# Computed variants of a minibinder against a phage tail assembly protein

The most distinctive residue of this site is a glutamine on a target helix. It sits among hydrophobic and acidic neighbors, and three binder side chains converge on it. The target is a phage tail assembly protein from Ignatzschineria, and the sequence used may be only one domain of it. The binder is a 63-residue, mostly helical minibinder. Every structure and outcome below was computed: the changes in binding are predictions, and none was measured.

Target sequence: MDQSKFTFDLFDGIPLEKDGETTYQKRVEFKALTAGEIFSAQDRSEEVRKTEDGYELIVSPTKLSREIIRLSVRRIGDIDGLSLAVMGKMTSRDLEHLYAKHEEFQGLDNALLQKRTEGAKKLGKQ

Starting design: MTALEKFKNLSREEKTFVFTYAKLLKAAIENGSPSFVYERFERYSKGYKNKDLMLEIVEVFAQ

This is the structural model for those sequences.
């Protein structure tokens, strides 16, 4: 097994023009994010807001979650990654499907990390 | 309530943040440098309504 191969299919897919023909790309593959990608997503999700103490940079939760999910896409069919422009053109049911599957992906990743910790404890690392 | 039960009541945005930070924190603990993750959590969680609960869950998941 390789959790780096978490895949699923979109319902409607993303159109891709090749040689005058349109095909619809459906097979999503997720990837783990690097720390740098997480930091970039956080920085890009800050918004200037006026507070009692002046102007502050405050992360938008909606924007950050969208960026984390978007950056987690390794490919969709023959399309590498997922740009904001392409993401904005997805059908709503595909976007919701993407979000739900990403939550499943993160849950699996977390469960695998817990299994690794239990194995290390049994080998007497304490 | 268990951390898992509390986690299930979080919004989608909160769940994404919690999973992301649990992974960051676990790696940082294993490398002996968790303080930078806590500093980033403090800065980047300000827009969330349940940040104290989120941190509690992050710490449990990072065990």
């Amino acid at each position: 097994m390789d959790q780096s191969k978490f895949t699923f299919d979109l319902f409607d897919g993303i159109p891709l023009e090749k040689d005058g023909e349109t095909t619809y790309q459906k097979r999503v593959e997720f990837k783990a994010l690097t720390a740098g990608e997480i930091f970039s997503a956080q920085d890009r999700s800050e918004e200037v807001r006026k507070t009692e103490d002046g102007y502050e940079l405050i992360v938008s939760p909606t924007k950050l979650s969208r960026e984390i999910i978007r950056l987690s896409v390794r490919r969709i069919g023959d399309i590498d990654g997922l740009s904001l422009a392409v993401m904005g053109k997805m059908t709503s049911r595909d976007l919701e499907h993407l979000y739900a599957k990403h939550e499943e992906f993160q849950g699996l990743d977390n469960a695998l990390l817990q299994k690794r910790t239990e194995g290390a404890k049994k080998l007497g690392k304490q | 309530m268990t951390a898992l039960e509390k986690f299930k009541n979080l919004s989608r945005e909160e769940k994404t943040f919690v999973f992301t930070y649990a992974k960051l924190l676990k790696a940082a603990i294993e490398n002996g440098s968790p303080s930078f993750v806590y500093e980033r959590f403090e800065r980047y969680s300000k827009g969330y309504k349940n940040k104290d609960l989120m941190l509690e869950i992050v710490e449990v998941f990072a065990q």

The glutamine is the target's Gln42. In the starting model, the binder's Tyr21, Arg40 and Tyr44 all reached it. Around it, the binder's second helix ran along a greasy strip containing the target's Ile38, Leu64 and Ile68. Charged pairs lay further out: binder Arg12 with target Glu96, Lys15 with Glu103, Lys23 with Asp109, and Arg43 with Glu46. The starting design served as the first current lead.

## 1. Glu13 to Tyr and Lys15 to His

Both mutations fell on the binder's second helix. Glu13 had lain against the target's Pro61 and Ser65, while Lys15 had formed a salt bridge with Glu103. Taken together, the two mutations gave a variant predicted to bind the target less tightly than the current lead, which was kept. Tyr13 covered Pro61, Thr62 and Ser65, and His15 kept a hydrogen bond to Glu103. Histidine is mostly uncharged at neutral pH, so a weaker charge pairing may have contributed, though the two effects were not separated.

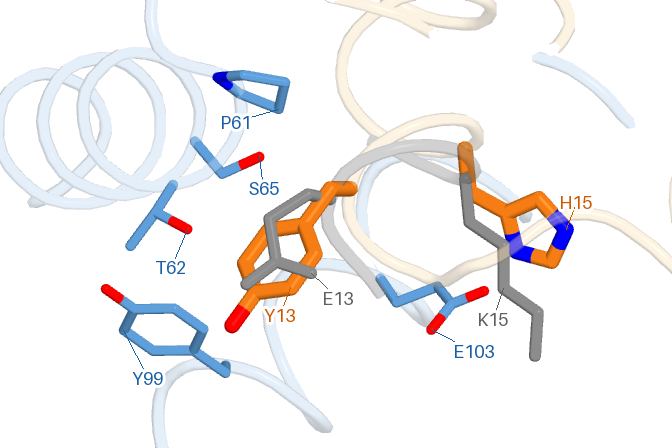
Close-up of Glu13 to Tyr and Lys15 to His, with the old side chains in gray, the new ones in orange, and target residues Pro61, Thr62, Ser65, Tyr99 and Glu103 in blue. These views use one predicted model apiece and draw its polar contacts as dashes; a bond that most other predictions lack is treated as absent in the text.

## 2. Phe7 to Tyr

Phe7, on the first helix, had no steady contact with the target. The mutation added a single hydroxyl group to its ring. Against the target, the Tyr7 form was predicted to perform far worse than the current lead, which stayed in place. The new side chain only grazed the target's Gln106 and Asn110. Elsewhere, Thr20 lost its hydrogen bond to Gln106 and Lys26 lost its contact with Leu113, while Arg12 gained a salt bridge with Glu103. The hydroxyl apparently found no useful partner, but these contacts do not fully explain so large a drop.

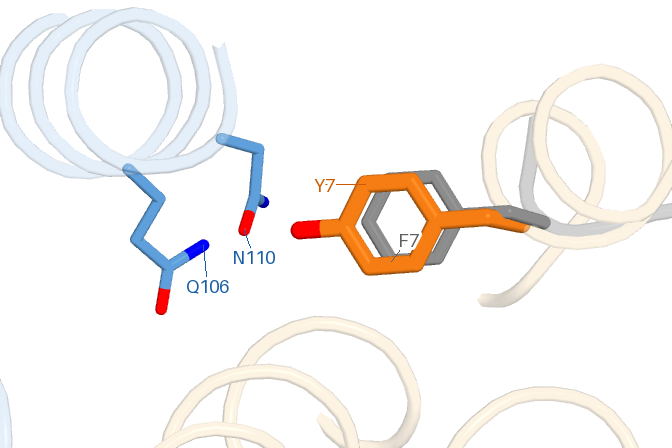
Close-up of Phe7 to Tyr, with the old binder laid onto the new pose and target residues Gln106 and Asn110 drawn.

## 3. Tyr21 to Leu, Arg40 to Lys, Arg43 to Lys and Phe61 to Met

This variant changed three helices. Tyr21 had contacted and hydrogen-bonded to the target's Gln42. Arg40 had lain on Phe39 and hydrogen-bonded to Gln42, and Arg43 had paired with Glu46. Phe61, on the last helix, had rested on Asn110, and its backbone had hydrogen-bonded to Gln114. Our read on the four mutations was a probable and large loss in predicted affinity, and the current lead did not change. The model did not settle on a reliable placement, so no new contacts can be described. Leucine cannot hydrogen-bond to Gln42 through its side chain, which may have hurt, but the four effects cannot be divided.

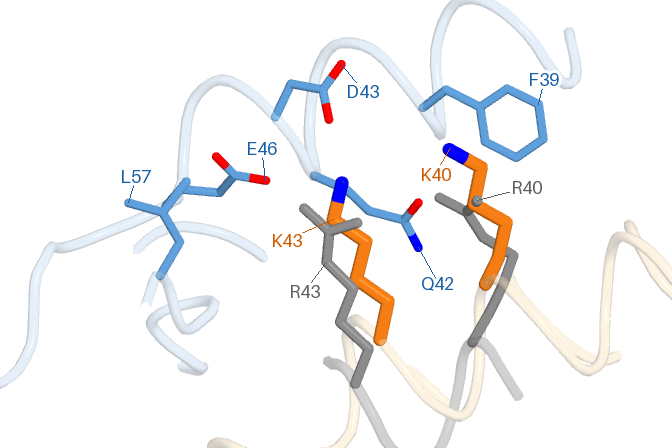
Close-up of Arg40 to Lys and Arg43 to Lys, with target residues Phe39, Gln42, Asp43, Glu46 and Leu57 drawn.

## 4. Thr16 to Gln, Phe19 to Gln, Glu30 to Asp and Tyr44 to His

Three of these mutations were on the second helix. Thr16 had touched the target's Ser65 and Ile68, Phe19 had covered Gln106, Gly107 and Asn110, and Glu30 had made no steady contact. On the third helix, Tyr44 had packed against Gln42, Glu46 and Val59 and hydrogen-bonded to Asp43. For this variant, predicted binding was much weaker than the current lead's, and it was set aside. The interface could not be modelled with confidence. Replacing the aromatic Phe19 with a polar glutamine probably cost hydrophobic contact, but the individual shares are unknown.

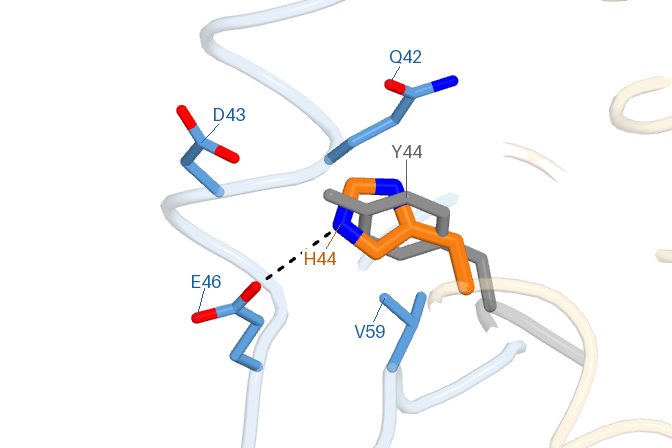
Close-up of Tyr44 to His, with target residues Gln42, Asp43, Glu46 and Val59 drawn.

## 5. Gly47 to Arg

Gly47 sat in the loop after the third helix, lightly touching the target's Ile58, Val59 and Pro61. The mutation put a long, charged side chain where there had been none. Carrying Arg47, the binder was predicted to bind far worse than the current lead, which was retained. No dependable arrangement emerged for the new side chain. The likely problem was bulk and charge introduced beside a close, largely hydrophobic surface.

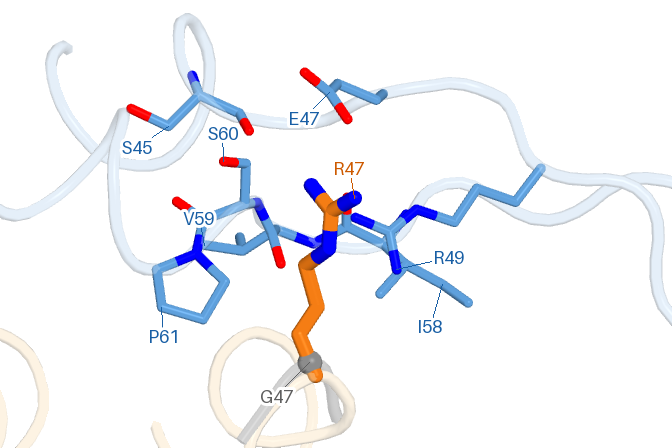
Close-up of Gly47 to Arg, with the variant laid onto the earlier design's pose and target residues Ser45, Glu47, Arg49, Ile58, Val59, Ser60 and Pro61 drawn.

## 6. Glu13 to Met

This variant returned to position 13 on its own. Glu13 still lay against the target's Pro61 and Ser65, and methionine replaced its acid with a flexible, uncharged chain. Adding Met13 was predicted to make binding much weaker, so the current lead stood. The computed pose was too uncertain to show what Met13 touched. Methionine offers no polar group to Ser65, which may be part of the reason.

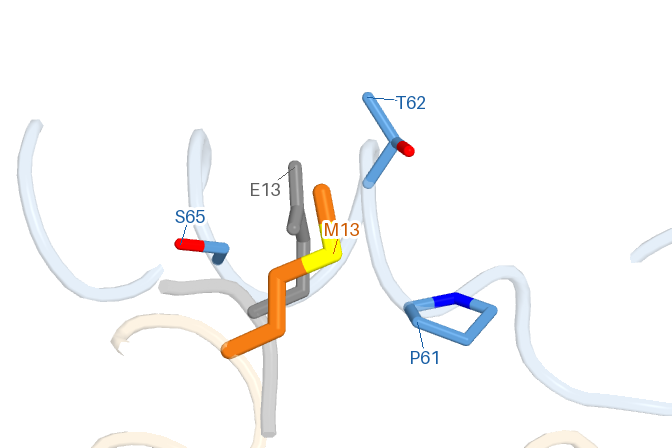
Close-up of Glu13 to Met, with target residues Pro61, Thr62 and Ser65 drawn.

## 7. Tyr21 to Lys, Lys23 to Glu, Arg43 to Ala and Lys46 to Glu

On the second helix, Tyr21 had held the target's Gln42, and Lys23 had contacted Leu113 and formed a salt bridge with Asp109. On the third helix, Arg43 had paired with Glu46. Lys46, in the following loop, had lightly touched Glu56 and Ile58. Taken as a set, these mutations were predicted to leave the binder holding the target far less tightly than the current lead, which was kept. No trustworthy new contacts were obtained. Glu23 would place a negative charge near the target's Asp109, a plausible source of repulsion, though the variant did not isolate it.

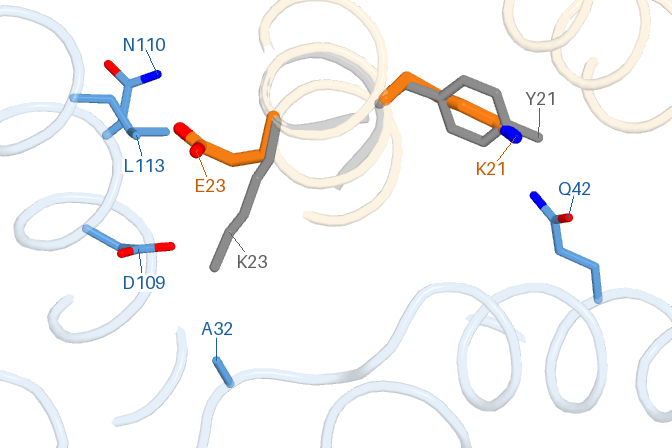
Close-up of Lys23 to Glu and Tyr21 to Lys, with the variant laid onto the earlier design's pose and target residues Ala32, Gln42, Asp109, Asn110 and Leu113 drawn.

## 8. Thr20 to Leu and Lys46 to Ile

Thr20, midway along the second helix, had contacted the target's Ile38 and hydrogen-bonded to Gln106. Lys46 had lightly touched Glu56 and Ile58 from its loop. Against the target, the double variant was predicted to perform far worse than the current lead, which remained unchanged. The model gave no firm position for either new side chain. Leucine's greasy character should not in itself clash with Ile38, so the contacts leave this result unexplained.

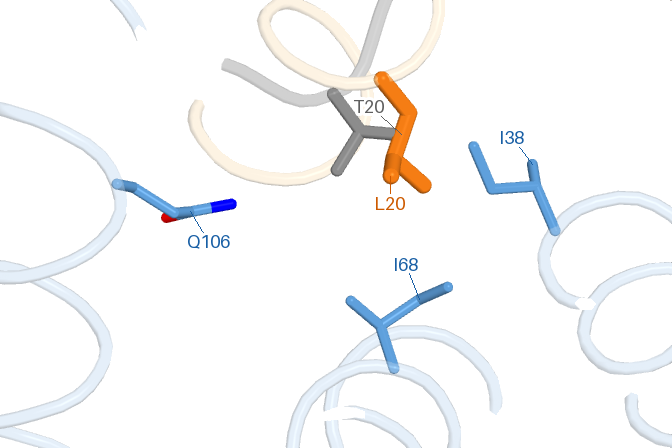
Close-up of Thr20 to Leu, with target residues Ile38, Ile68 and Gln106 drawn.

## 9. Lys23 to Met and Gln63 to Ala

Lys23 had formed a salt bridge with the target's Asp109 and lain against Leu113. Gln63, at the binder's C-terminus, had made only slight contact with Gln114 and Thr117. Our read on this pair was a probable and large loss in predicted affinity, and neither mutation was carried forward. The resulting interface was not resolved confidently. Methionine is close to lysine in length but has no charge to offer Asp109, which may account for some of the loss.

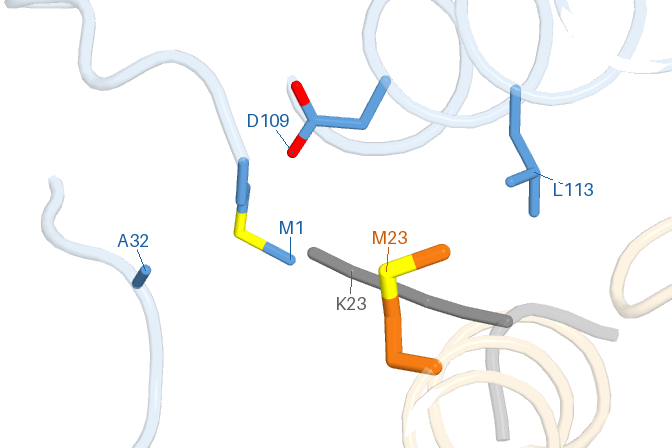
Close-up of Lys23 to Met, with target residues Met1, Ala32, Asp109 and Leu113 drawn.

## 10. Leu4 to Lys, Glu13 to Asp, Thr16 to Ile and Phe19 to Leu

Leu4, on the first helix, had no steady target contact. The other three mutations lay on the second helix, where Glu13 had touched Pro61 and Ser65, Thr16 had touched Ser65 and Ile68, and Phe19 had covered Gln106, Gly107 and Asn110. For this variant, predicted binding was stronger than the current lead's, and all four mutations were carried forward in a new lead. Asp13 kept Pro61 and hydrogen-bonded to Ser65. Ile16 extended its contact to Ile69, while Leu19 kept Gln106 and Asn110. Lys4 still made no steady contact. Isoleucine's larger hydrophobic surface suits Ile68 and Ile69, but credit could not be assigned to any one mutation.

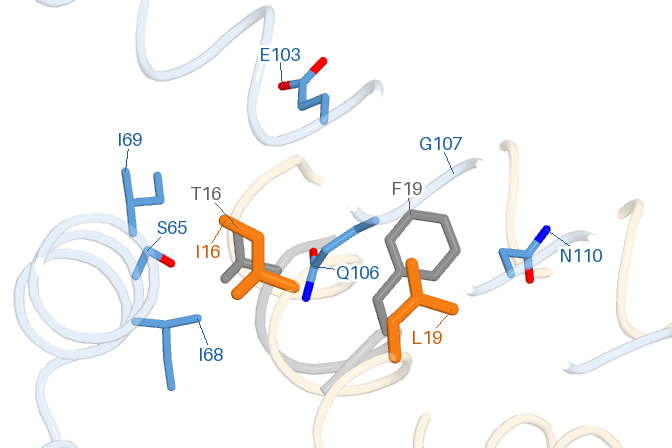
Close-up of Thr16 to Ile and Phe19 to Leu, with target residues Ser65, Ile68, Ile69, Glu103, Gln106, Gly107 and Asn110 drawn.

## 11. Ile16 to Arg and Leu19 to Phe

Both mutations changed residues of the new lead. Ile16 had lain against the target's Ser65, Ile68 and Ile69, and Leu19 against Gln106 and Asn110. Carrying Arg16 and Phe19, the binder was predicted to bind about as well as the current lead, which was not replaced. Arg16 formed a salt bridge with Glu103 and hydrogen bonds to Ser65 and His102, and Phe19 regained Gly107. Meanwhile, Arg12 lost Tyr99 and Leu24 lost Phe39. The new charge pairing may have been offset by those losses.

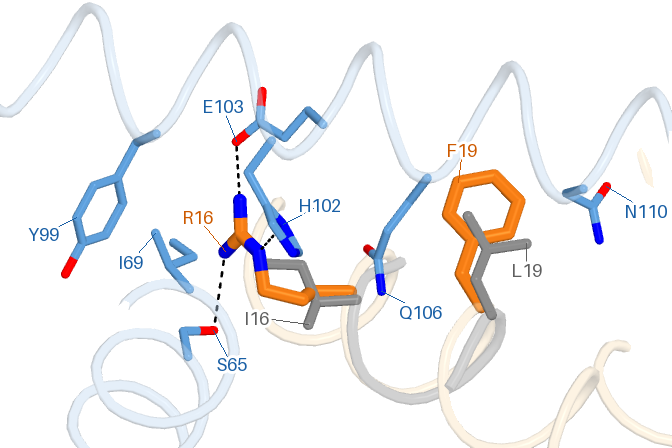
Close-up of Ile16 to Arg and Leu19 to Phe, with target residues Ser65, Ile69, Tyr99, His102, Glu103, Gln106 and Asn110 drawn.

## 12. Phe61 to His

Phe61, on the last helix, made light contact with the target's Asn110, Leu113 and Gln114. The mutation exchanged its ring for a smaller, more polar one. Adding His61 was predicted to make binding weaker, and the current lead was kept. His61 retained only a faint contact with Gln114. Losing hydrophobic surface beside Leu113 is the likely reason, although Glu103 also exchanged its Arg12 salt bridge for one with Lys15.

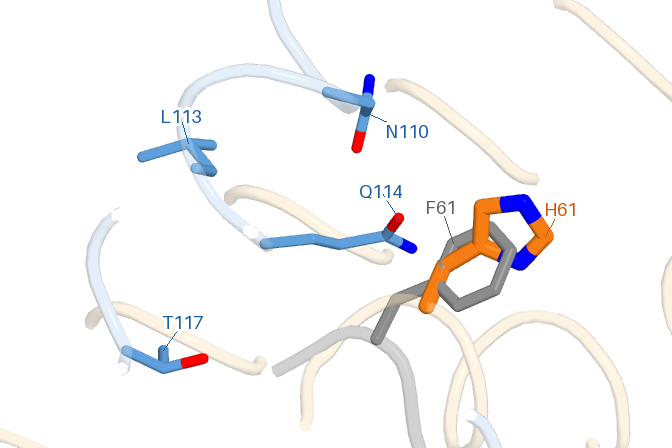
Close-up of Phe61 to His, with target residues Asn110, Leu113, Gln114 and Thr117 drawn.

## 13. Phe7 to Tyr

The mutation of the second variant was repeated in the new lead. Phe7 again had no steady contact with the target. Taken alone, Tyr7 was this time predicted to bind the target more tightly than the current lead, and it was carried forward. Its side chain hydrogen-bonded to Glu103 and lay against Leu113. Lys15 regained its salt bridge with Glu103, while Arg12 lost its own and Leu19 lost Asn110. The hydroxyl had found a polar partner that it lacked in the original background. Which of the four earlier mutations made this possible is unknown.

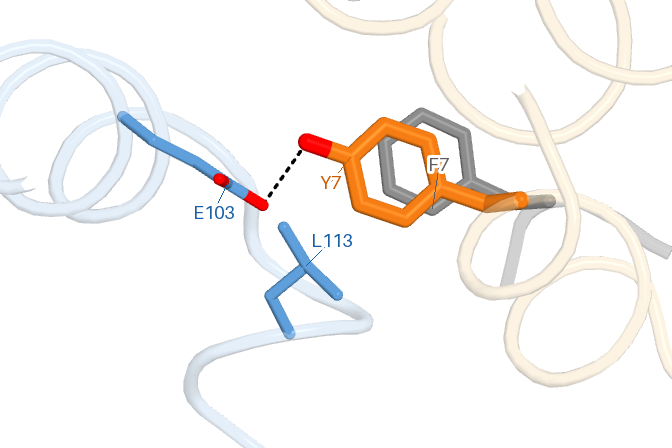
Close-up of Phe7 to Tyr, with target residues Glu103 and Leu113 drawn.

## 14. Tyr48 to Asn

Tyr48, in the loop after the third helix, lay against the target's Pro61. Asparagine is smaller, polar and not aromatic. Against the target, the Asn48 form was predicted to perform far worse than the current lead, which stayed in place. Asn48 made no steady contact, and a new hydrogen bond from Tyr44 to Glu46 did not compensate. The probable cause was the loss of the aromatic surface that had covered the proline.

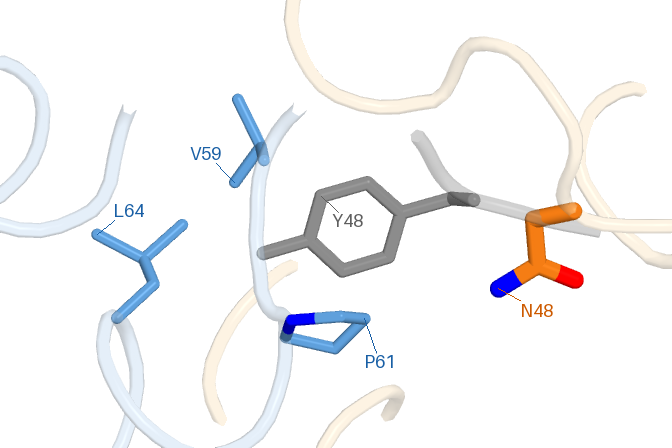
Close-up of Tyr48 to Asn, with target residues Val59, Pro61 and Leu64 drawn.

## 15. Phe17 to Glu

Phe17, on the second helix, was in contact with the target's Leu64. The mutation replaced its ring with a negatively charged chain. Our read on Glu17 was a probable and large loss in predicted affinity, so the current lead was retained. The model was not confident about where the variant sat. A charged group is poorly suited to a leucine surface, which plausibly explains the result.

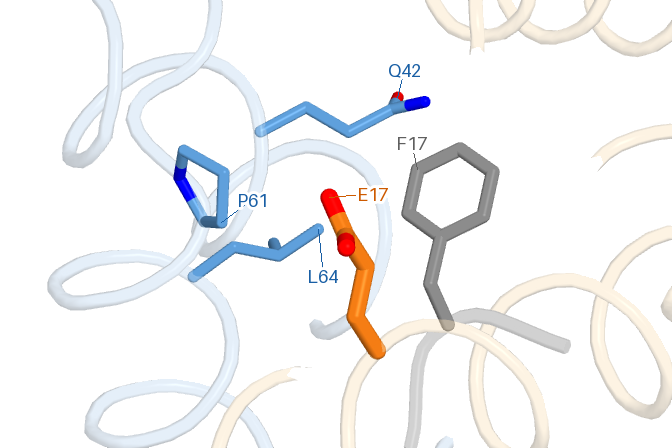
Close-up of Phe17 to Glu, with target residues Gln42, Pro61 and Leu64 drawn.

## 16. Lys4 to Asp, Tyr21 to His, Lys23 to Arg and Arg40 to Ile

In the current lead, Lys4 lay against the target's Leu113, Tyr21 held Gln42, and Lys23 paired with Asp109. Arg40 contacted Phe39 and hydrogen-bonded to Gln42. For this variant, predicted binding was much weaker than the current lead's, and it was dropped. Asp4 made no steady contact. His21 kept the hydrogen bond to Gln42 but not the packing, Arg23 kept the salt bridge, and Ile40 kept only Phe39. Arg12 also lost its salt bridge with Glu96. Reduced contact from positions 4 and 21 may have mattered, but the causes remained mixed.

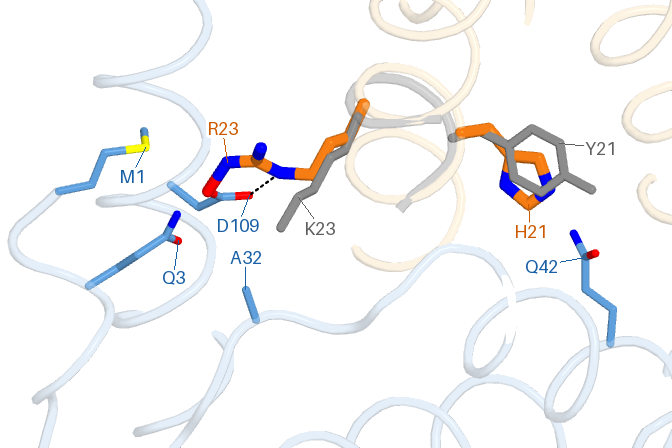
Close-up of Lys23 to Arg and Tyr21 to His, with target residues Met1, Gln3, Ala32, Gln42 and Asp109 drawn.

## 17. Thr20 to Ile and Arg40 to Gln

Thr20 contacted the target's Ile38 and hydrogen-bonded to Gln106. Arg40, on the third helix, lay on Phe39 and hydrogen-bonded to Gln42. Carrying Ile20 and Gln40, the binder was predicted to bind better than the current lead, and both mutations were carried forward. Ile20 gave up Gln106 but contacted both Ile38 and Ile68. Gln40 kept Phe39 and lost the bond to Gln42, and Ile16 gained Tyr99. Added hydrophobic contact at position 20 is a reasonable explanation, though neither mutation was tested alone.

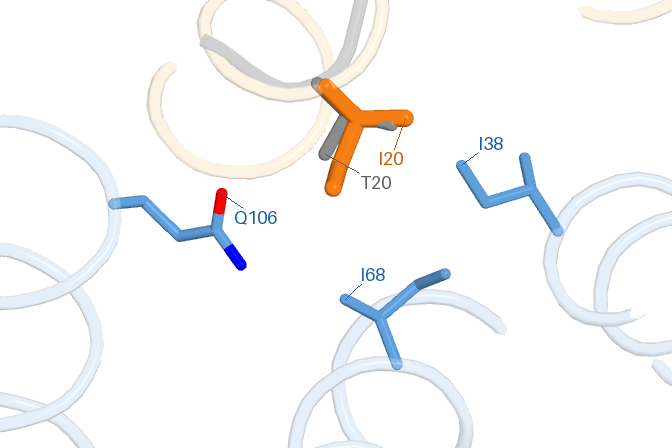
Close-up of Thr20 to Ile, with target residues Ile38, Ile68 and Gln106 drawn.

## 18. Lys4 to Leu, Asp13 to Pro, Ile20 to Leu and Gln63 to Asn

Lys4 rested on the target's Leu113, and Asp13 touched Pro61 and hydrogen-bonded to Thr62 and Ser65. Ile20 lay on Ile38 and Ile68, and Gln63 had no steady contact. Adding these four mutations was predicted to make binding weaker, and the current lead stood. Leu4 kept Leu113 and reached Arg116, Leu20 kept both isoleucines, and Asn63 remained idle. Pro13 kept only Pro61, and Ile16 lost Tyr99. The loss of Asp13's hydrogen bonds is the clearest candidate, but it was not isolated.

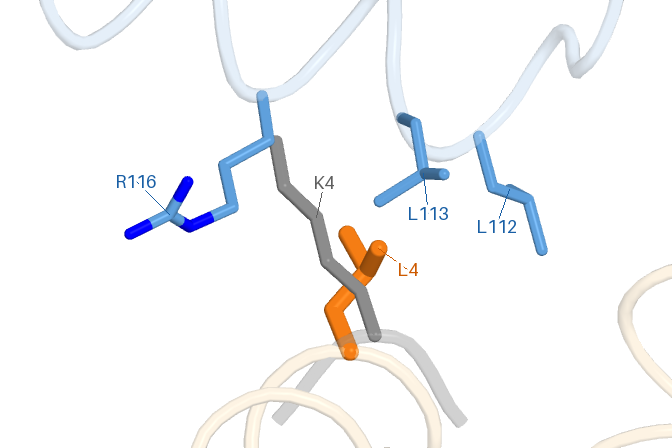
Close-up of Lys4 to Leu, with target residues Leu112, Leu113 and Arg116 drawn.

## 19. Ile20 to Asp, Phe36 to Tyr, Gln40 to Tyr and Gly47 to Phe

Ile20 lay on the target's Ile38 and Ile68, while Phe36 and Gln40, on the third helix, both lay on Phe39. Gly47 lightly touched Ile58, Val59 and Pro61. Taken together, these mutations were predicted to bind the target far less tightly than the current lead, so none was kept. The whole pose shifted. Asp20 contacted Leu64, Ser65 and Ile68, with a hydrogen bond to Ser65. Tyr36 kept Phe39, Tyr40 moved to Gln42, and Phe47 met Thr51, Glu56 and Ile58. Lys4 and Tyr7 both lost Leu113. A charge at position 20, among hydrophobic residues, may have contributed.

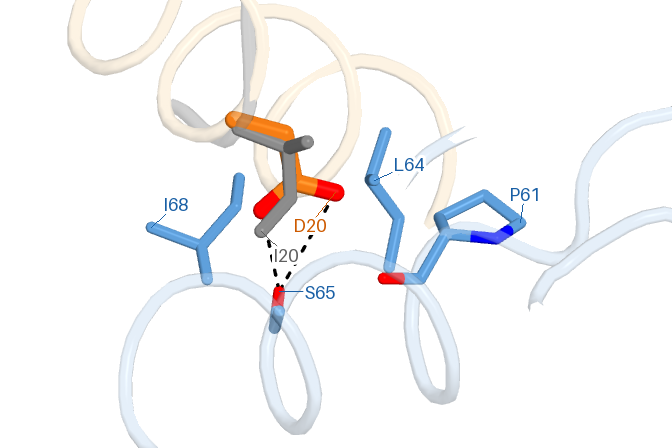
Close-up of Ile20 to Asp, with the old binder laid onto the new pose and target residues Pro61, Leu64, Ser65 and Ile68 drawn.

## The final design

The best design was the lead established by Thr20 to Ile and Arg40 to Gln. It differed from the start by Leu4 to Lys, Phe7 to Tyr, Glu13 to Asp, Thr16 to Ile, Phe19 to Leu, Thr20 to Ile and Arg40 to Gln. It was predicted to bind far better than the starting design, with a confidently modelled interface.

Final design: MTAKEKYKNLSRDEKIFVLIYAKLLKAAIENGSPSFVYEQFERYSKGYKNKDLMLEIVEVFAQ

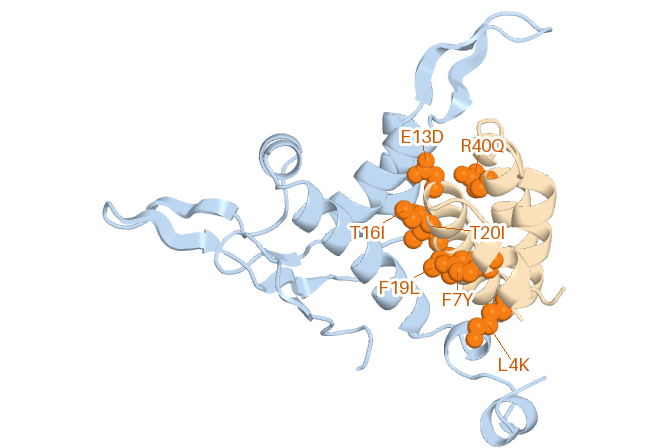
The whole final complex, with the target in pale blue, the binder in pale orange, and the side chains that differ from the start as orange spheres.

## What this target wants from a binder

The predictions favored a second helix that presents hydrophobic side chains to the target's central strip. Phe17 covered Leu64, and a negative charge there was costly on its own. Isoleucine at 16 and 20 met Ile38, Ile68, Ile69 and Tyr99, but both arrived alongside other mutations. Position 16 may also accept arginine, which can pair with Glu103. Position 20 is less settled: both leucine variants scored poorly, but always in company.

At position 13, a short acid that can reach Ser65 and Thr62 looked best. Methionine failed there alone, and tyrosine and proline did so in combinations. Tyr21 was best left to hold Gln42, since leucine, lysine and histidine all appeared in much weaker variants. Lys23 faced Asp109, so a positive charge is the sensible choice, although arginine did not rescue the mixed variant that carried it.

Aromatic residues suited the edges. Tyr48 on Pro61 and Phe61 near Leu113 each lost predicted affinity when replaced alone by a polar residue. Gly47 is best kept small. Arg43 and Tyr44, which serve the target's acidic Asp43 and Glu46, are best left alone, though they were changed only in groups. Position 40 worked as glutamine resting on Phe39.

Tyr7 carried the broadest lesson. The same mutation was predicted to be harmful in the starting design and helpful once four other residues had changed. A mutation's value here depended on its background, so a rejected one may merit another trial after the interface around it has changed.